# Side-chain requirements for a minibinder against an SHSP domain protein

A site that mixes exposed aromatic rings with charged groups poses a double problem: a binder must cover the nonpolar surface without burying charges unpaired. The SHSP domain-containing protein from Candidatus Schekmanbacteria presented such a site, formed by a phenylalanine-rich helix, neighbouring loops, and strands bearing both aliphatic and charged residues. All structures and binding effects described here were computed, not measured.

Target sequence: MDIYDKKPEEGIMDFEEFFDRFHNFVRHSRFSLEAVWRPSIDIVESDEEVIIFAELAGVNKSEVEITYKDGILRLRGNRKQPYAQNKKKFTQLEIEHGRFERLIKIEEKINAEEISVNLEEGILKIRLPFKERRKIIKVEIEE

Starting minibinder, 89 residues: NNSPEEVEENFRTYQRISNAEWMIENAKKLIKAMEVEYDEEELKELLELLQMLLKHLKKMKKEAKVAKDEIQELIKQVESLIEKVKKLL

Computed backbone of the complex, before any changes:
């Protein structure tokens, strides 16, 4: 018996391990009706801005919340099923719905007053202009 | 300004807050369901999990560099949920 192999502290697991346990409890509860999903995103960076694209087909703009604070962009919202009031037989259900959230690290300083958001054809586009434009000044330092 | 290390630390804090919010929202839904259809075993496990969540949130508030007010709000919500579950048991 390796004592060192069996020494997780009782009742003090790290937060992420605890979250996994809570998540499993919720997912296997016979009372659970939670529907969640995680939208795909692309992050593109130029000299002047960061642009974030999120795949949000079927999401109303009024259901989207975007905040930028402490270097973190938080995208959250909800996608509702279009057929929730029908009592029909469901043959195939693969489209994800429910609440969603993404947290994105932004290391550059952003001009928060110029952040713009557009949701068009199911693609959310978030533009985060840099506070200071990144310019590369070519200098002849070489010999 | 925000060093890469500060952004990473802030990210971890906000990620944990987000996960705690998810746990709280689901706990609310489960409690509502079990007010209608009682299940002692599920309530007891939920109580244990909520007590562990409270412990983690208090530690997070003590250690966090950002979002202490948000964490304190979560603490209050969890305390309320714990009392609700105890009353059902």

Each round was compared with the parent sequence, meaning the best design up to that point. Edits always refer to binder positions.

## 1. E42A and E70N

Binder E42 lay against target F25, S29 and F31 and hydrogen-bonded to S29, whereas binder E70 had no persistent contact. In the prediction, the changes seemed to do almost nothing, and the starting design remained the parent sequence. A42 only grazed target F25, suggesting that the glutamate's contacts had offered little net benefit.

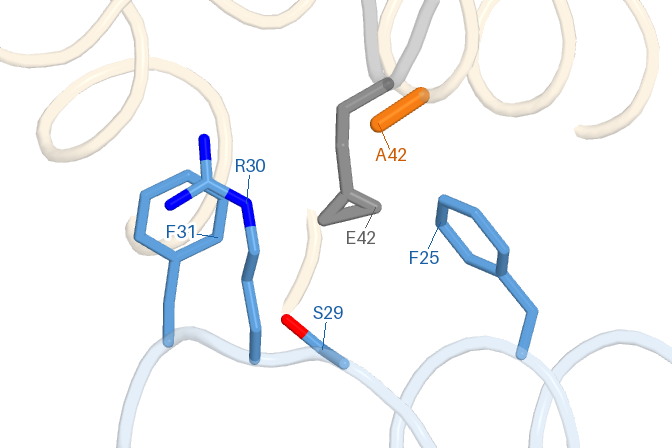
E42A beside target F25, S29, R30 and F31, with the old side chain gray, the new one orange and target residues blue. The close-ups each come from a single predicted structure, whose polar contacts are dashed; a bond that most other predictions lack is treated as absent in the text.

## 2. F11Y and N19M

Binder F11 rested on target I72, L103 and K105, and binder N19 on target F15 and F19. The variant's predicted affinity increased greatly, and it became the parent sequence.

Both new residues kept the same partners, while binder Y14 gained contact with target R74 and L103. Methionine probably suited the phenylalanines better than a polar amide, and tyrosine preserved the ring while adding a hydroxyl. Neither edit could be credited alone.

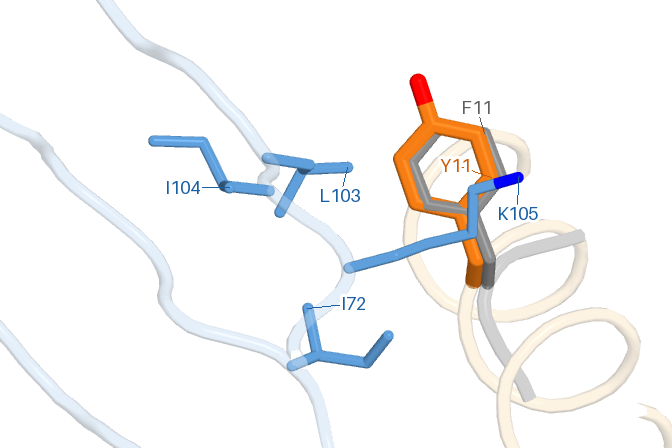
F11Y beside target I72, L103, I104 and K105.

## 3. L30E and A33F

Binder L30 touched target F25 and F31, and binder A33 also met F31. The predicted effect on binding was neutral, and the edits were not kept. E30 retained target F25 and hydrogen-bonded to S29, but neither new residue engaged target F31. The polar contact may have offset the lost packing.

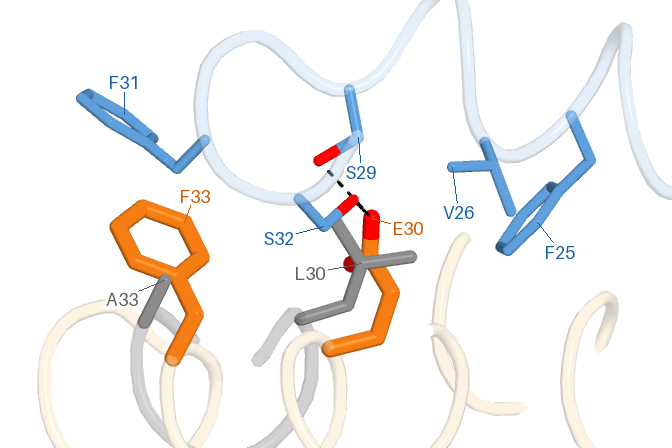
L30E and A33F near target F25, S29 and F31.

## 4. Y14W and L49E

Binder Y14 hydrogen-bonded to target D70 and contacted I72, R74 and L103; binder L49 lay against target R21, F22 and F25. In silico, affinity declined sharply relative to the parent sequence.

W14 kept the hydrogen bond but exchanged target L103 for K69. E49 lost target F25 and paired with R21, whose salt bridge to binder E48 disappeared. A carboxylate beside target F22 was plausibly costly, although the bulkier indole may also have contributed.

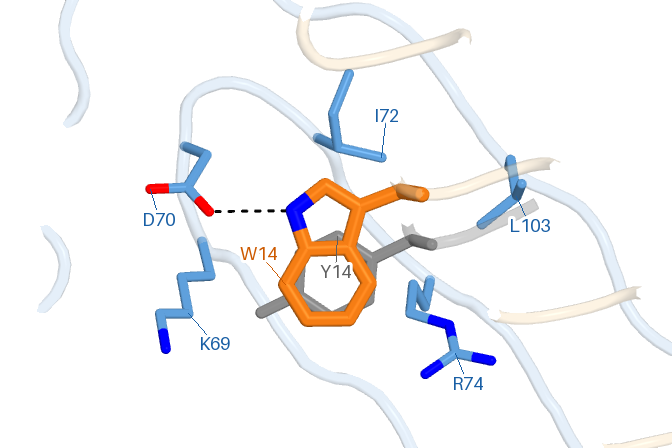
Y14W among target K69, D70, I72, R74 and L103.

## 5. A33R and M52V

Binder A33 contacted target F31, and binder M52 contacted target F18. The calculation flagged a large fall in affinity. Both partners were retained, and R33 added a hydrogen bond to the backbone of target F31, so the contacts did not explain the loss. Valine's shorter reach and lower helix propensity were possible causes.

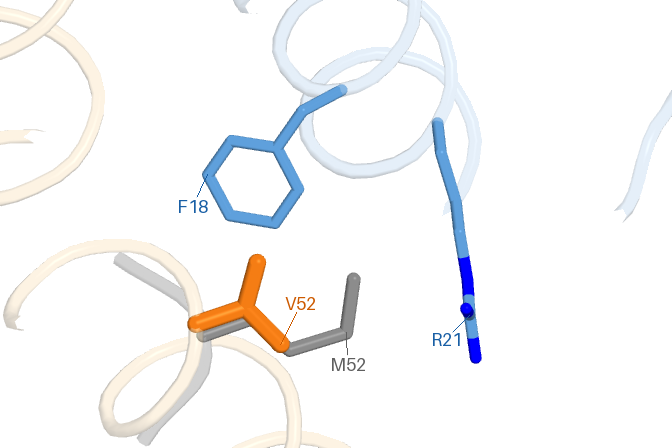
M52V beside target F18 and R21.

## 6. Y11F and N26Q

Binder Y11 sat on target I72, L103 and K105, while binder N26 touched target V26. The changes seemed to hurt predicted binding severely.

F11 kept the same neighbours, and Q26 added a hydrogen bond to target E34. However, binder V7 lost target G71 and binder Y14 lost target R74, contacts that had appeared in round 2. This hinted that the tyrosine hydroxyl helped seat the helix, though N26Q could equally have been responsible.

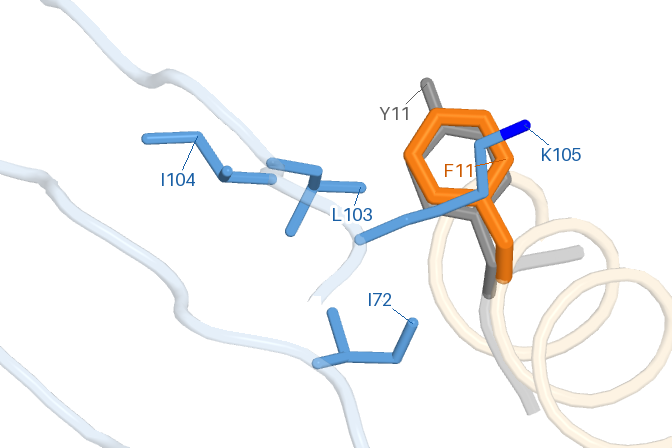
Y11F beside target I72, L103, I104 and K105.

## 7. S18P and N26D

Binder S18 hydrogen-bonded to target E101, and binder N26 lay against target V26. The variant's computed affinity decreased steeply. P18 touched target L103 in place of that bond, D26 stayed on target V26, and binder V7 lost its packing. Proline, which lacks a backbone amide hydrogen, probably distorted the first helix, and aspartate may have added to the cost.

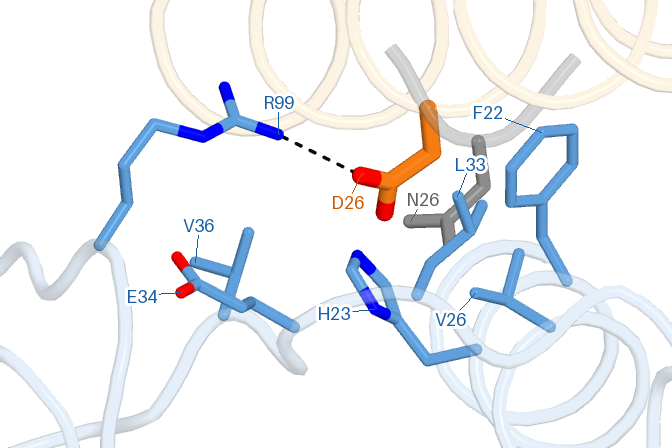
N26D near target F22, V26, L33 and E34.

## 8. E45L and E48Y

Binder E45 rested on target F25, and binder E48 formed a salt bridge with target R21. The modelled effect on binding was strongly detrimental. L45 reached target Y4 as well as F25, but Y48 found no stable partner, and binder L49 lost target R21. Giving up the ion pair apparently outweighed the added nonpolar contact.

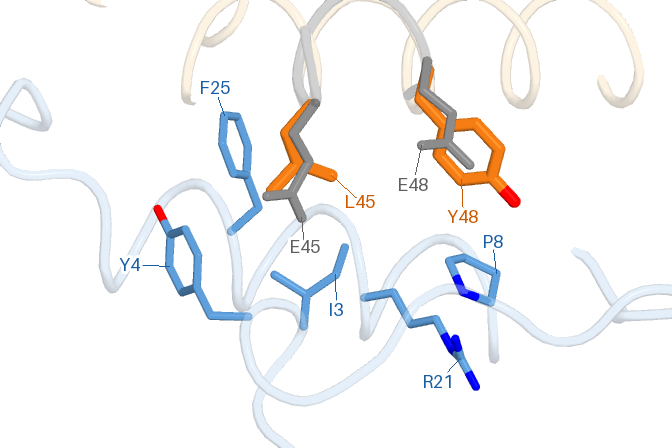
E45L and E48Y near target Y4, R21 and F25.

## 9. N26H and A27L

Binder N26 touched target V26, whereas binder A27 only brushed target F22. In silico, affinity was on par with the parent sequence, which was retained. Both new residues contacted target F22, and H26 also met target L33 and E34, hydrogen-bonding to the latter's backbone. These gains may have been cancelled as binder positions 22 and 26 withdrew from target V26.

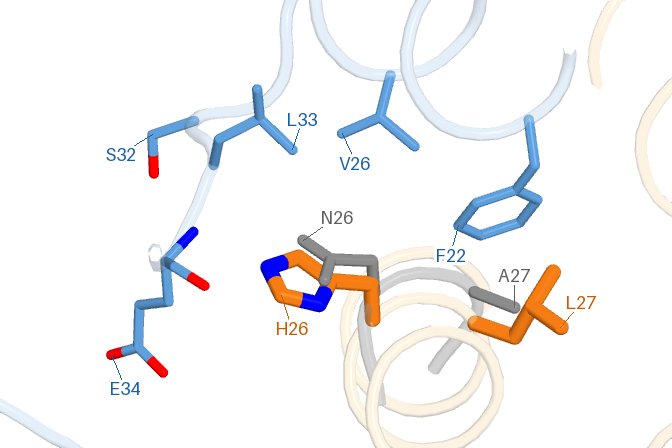
N26H and A27L near target F22, V26, L33 and E34.

## 10. E21R and L53R

Binder E21 paired with target R76 while lying near the like-charged E101; binder L53 contacted target F18. The prediction marked affinity as down. Binder R21 now faced target R74 and R76, and binder R53 lay against target F15 and F18, bonding to the F15 backbone. Repulsion at the strands and a charge among aromatic rings were both plausible penalties.

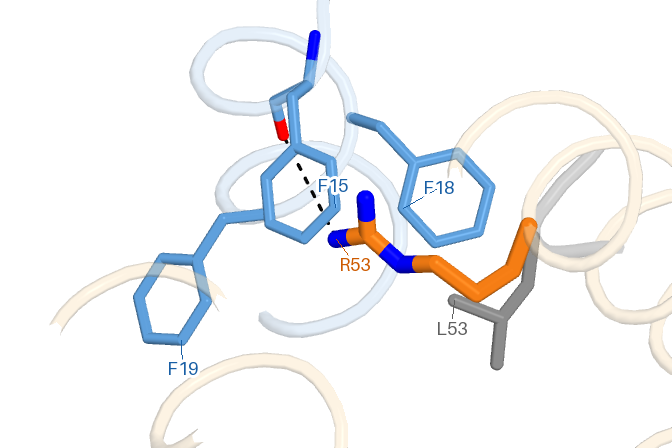
L53R beside target F15, F18 and F19.

## 11. M19W and W22L

Binder M19 covered target F15 and F19, and binder W22 covered target F19, H23 and V26. The changes seemed to leave predicted binding unaltered and were not carried forward. W19 added target E16, while L22 contacted target F19 and E34. A larger side chain at one position may have compensated for a smaller one a turn away.

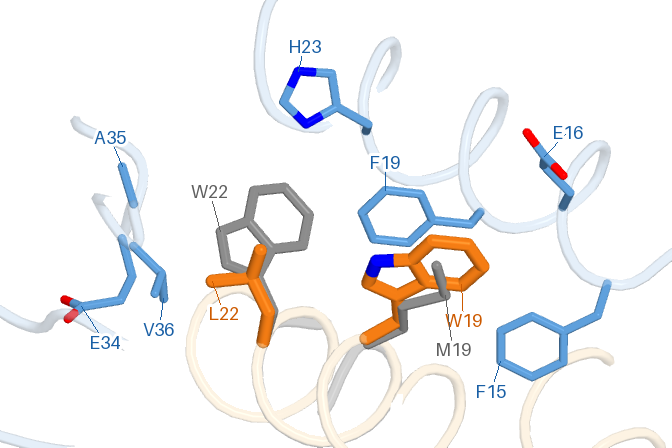
M19W and W22L near target F15, E16, F19, H23 and E34.

## 12. L53S and M60A

Binder L53 touched target F18, and binder M60 touched target F15. The variant's predicted affinity was maintained, and the parent sequence stood. S53 still reached target F18, whereas A60 made no lasting contact. Neither larger side chain appeared essential, although new polar links from binder S18 and E21 to target R74 may have masked a loss.

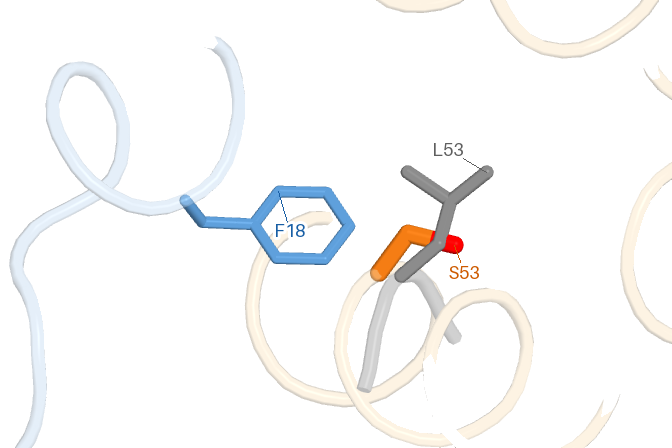
L53S beside target F18.

## 13. V7I and Y11R

Binder V7 contacted target G71, K105 and E107, and binder Y11 contacted target I72, L103 and K105. The computed effect on binding was detrimental. The binder shifted, neither new residue held the target, and binder E8 and N10 lost their polar bonds. Arginine was the likelier cause, since it placed a positive charge by an aliphatic patch bordered by lysine.

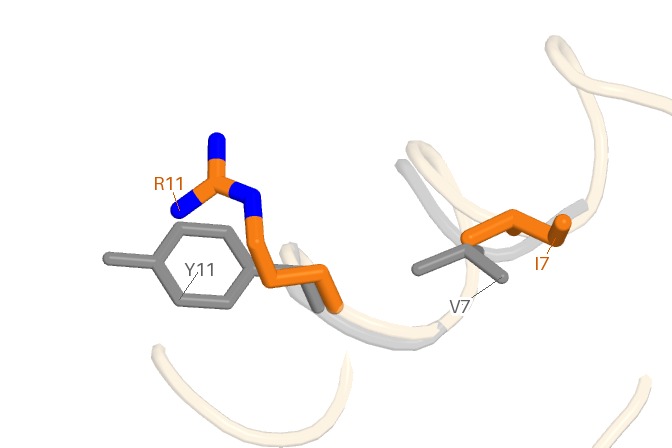
V7I and Y11R, with the parent overlaid on the variant's pose and no target residue near enough to draw.

## 14. N2K and A20N

Binder N2 skimmed target D70, G71 and E107, and binder A20 lightly touched target F15. In silico, affinity fell far below that of the parent sequence. In a shifted pose, K2 had no persistent partner, N20 pressed against target F15, and binder V7 lost its contacts. A larger, polar residue may have fitted poorly beside that ring, but the edits were not separated.

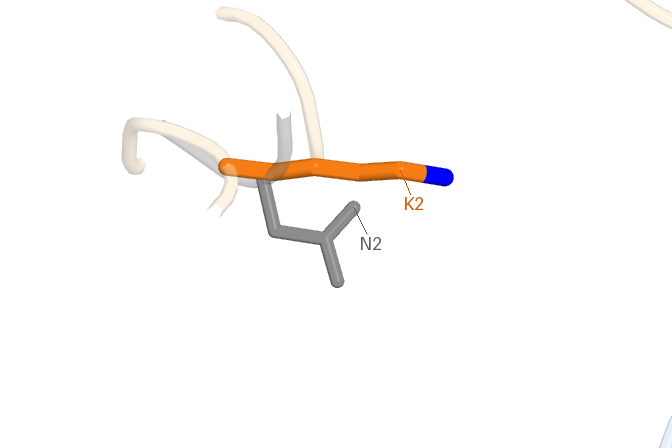
N2K, with the parent overlaid on the variant's pose and no target residue near enough to draw.

## 15. Y14N and D39E

Binder Y14 bonded to target D70 and lay across I72, R74 and L103, while binder D39 lacked a regular partner. The model flagged a steep drop in affinity. E39 formed a salt bridge with target R30 and touched F31, but the binder moved, and its N14 and V7 were disengaged. Removing the tyrosine probably cost an anchor that the new loop contacts could not replace.

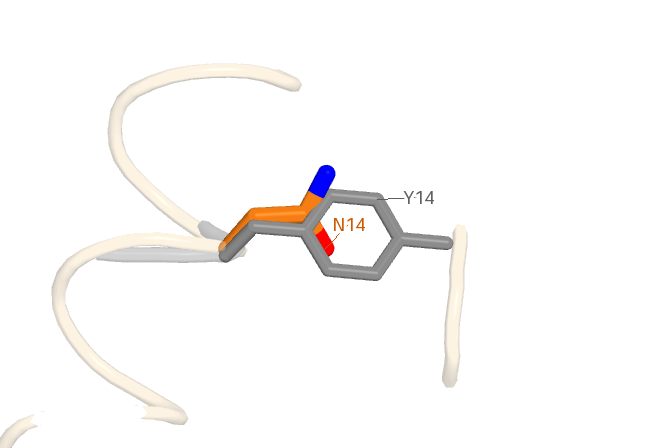
Y14N, with the parent overlaid on the variant's pose and no target residue near enough to draw.

## 16. E8A and L53F

Binder E8 formed a salt bridge with target K105, and binder L53 rested on target F18. The changes seemed to hurt modelled binding. A8 no longer engaged the target, while F53 gained no partner beyond target F18. The missing ion pair was the simplest explanation, though crowding by phenylalanine remained possible.

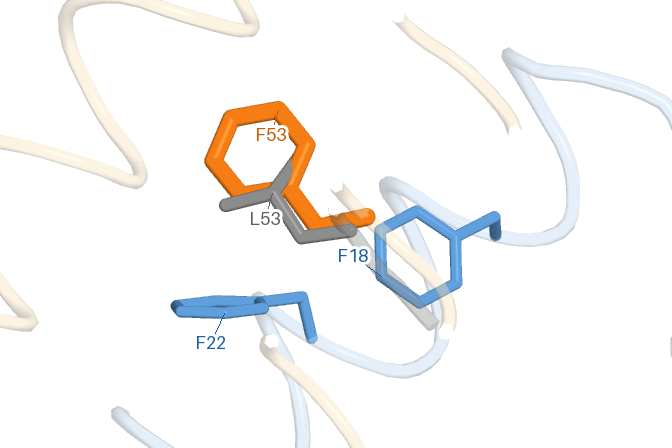
L53F beside target F18 and F22.

## 17. N2P and V7I

Binder N2 lay at the fringe of target D70, G71 and E107, and binder V7 contacted target G71, K105 and E107. The variant's predicted affinity increased, and it became the parent sequence.

P2 remained peripheral, I7 contacted target K105 and E107, and binder E8 gained packing against K105. Isoleucine may have filled the space better, or proline may have ordered the start of the helix. The result also pointed further toward Y11R as the liability in round 13.

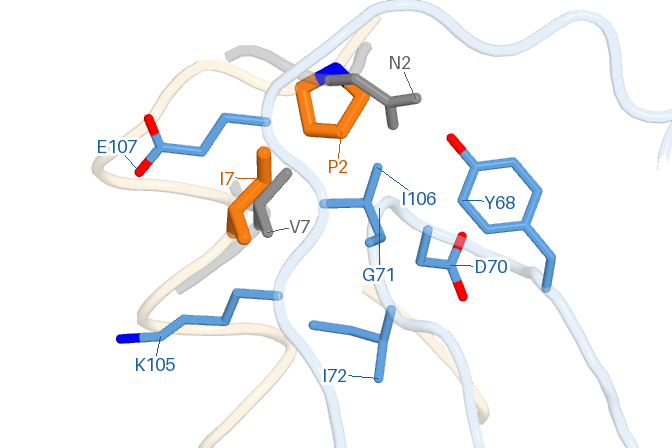
N2P and V7I near target D70, G71, K105 and E107.

## 18. K29R and E42M

In the parent sequence, binder K29 only grazed target L33, and binder E42 loosely met target F25, S29 and R30. The predicted effect on binding was favorable, and both edits were kept.

R29 lay against target E34, M42 settled on target F25, S29 and F31, and binder E21 gained a salt bridge with target R74. Methionine plausibly supplied nonpolar surface that neither glutamate nor alanine had offered, although its share of the gain was not isolated.

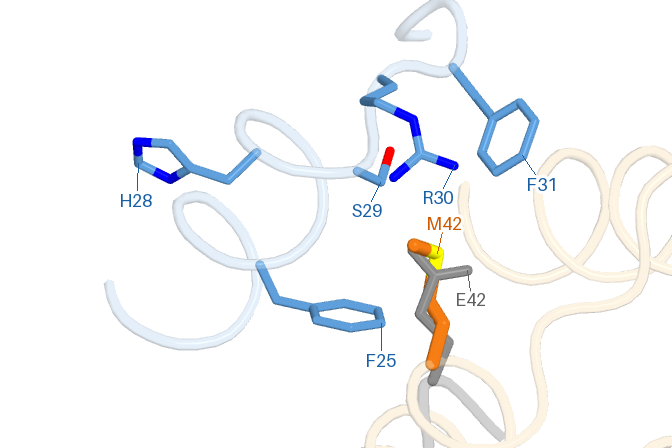
E42M beside target F25, S29, R30 and F31.

## The resulting design and the preferences of the site

The best design came from round 18 and carried N2P, V7I, F11Y, N19M, K29R and E42M. It was predicted to bind far better than the starting design, with a confidently modelled interface.

Final sequence: NPSPEEIEENYRTYQRISMAEWMIENAKRLIKAMEVEYDEEMLKELLELLQMLLKHLKKMKKEAKVAKDEIQELIKQVESLIEKVKKLL

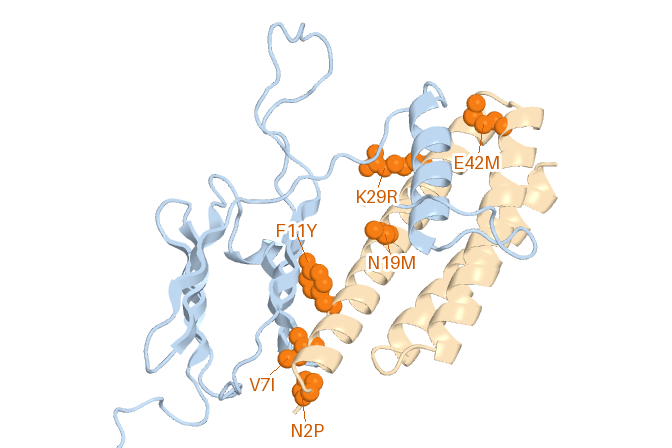
The final complex, with the target pale blue, the binder pale orange and side chains that differ from the start as orange spheres.

Because edits came in pairs, preferences at single positions remained inferences. Along the target strands, the predictions favored tyrosines at binder positions 11 and 14, covering target I72 and L103, with the latter tyrosine bonding to target D70. They also favored a branched aliphatic residue at binder position 7, and glutamates at 8, 21 and 48 opposite target K105, R74/R76 and R21, respectively.

Over the target's aromatic helix and adjoining loop, they favored nonpolar cover: methionines at binder positions 19 and 42, alongside the retained W22, M23, L49 and M52. Binder P2 and R29 accompanied gains, while positions 27, 30 and 60 tolerated the substitutions tried, and position 53 accepted a smaller residue.

The predictions disfavored replacing the tyrosines, removing the acidic partners of target lysine and arginines, or putting proline in the middle of the first helix. Charges at binder positions 49 or 53, asparagine at 20 and valine at 52 also accompanied losses. Added contacts alone did not reliably improve predicted binding.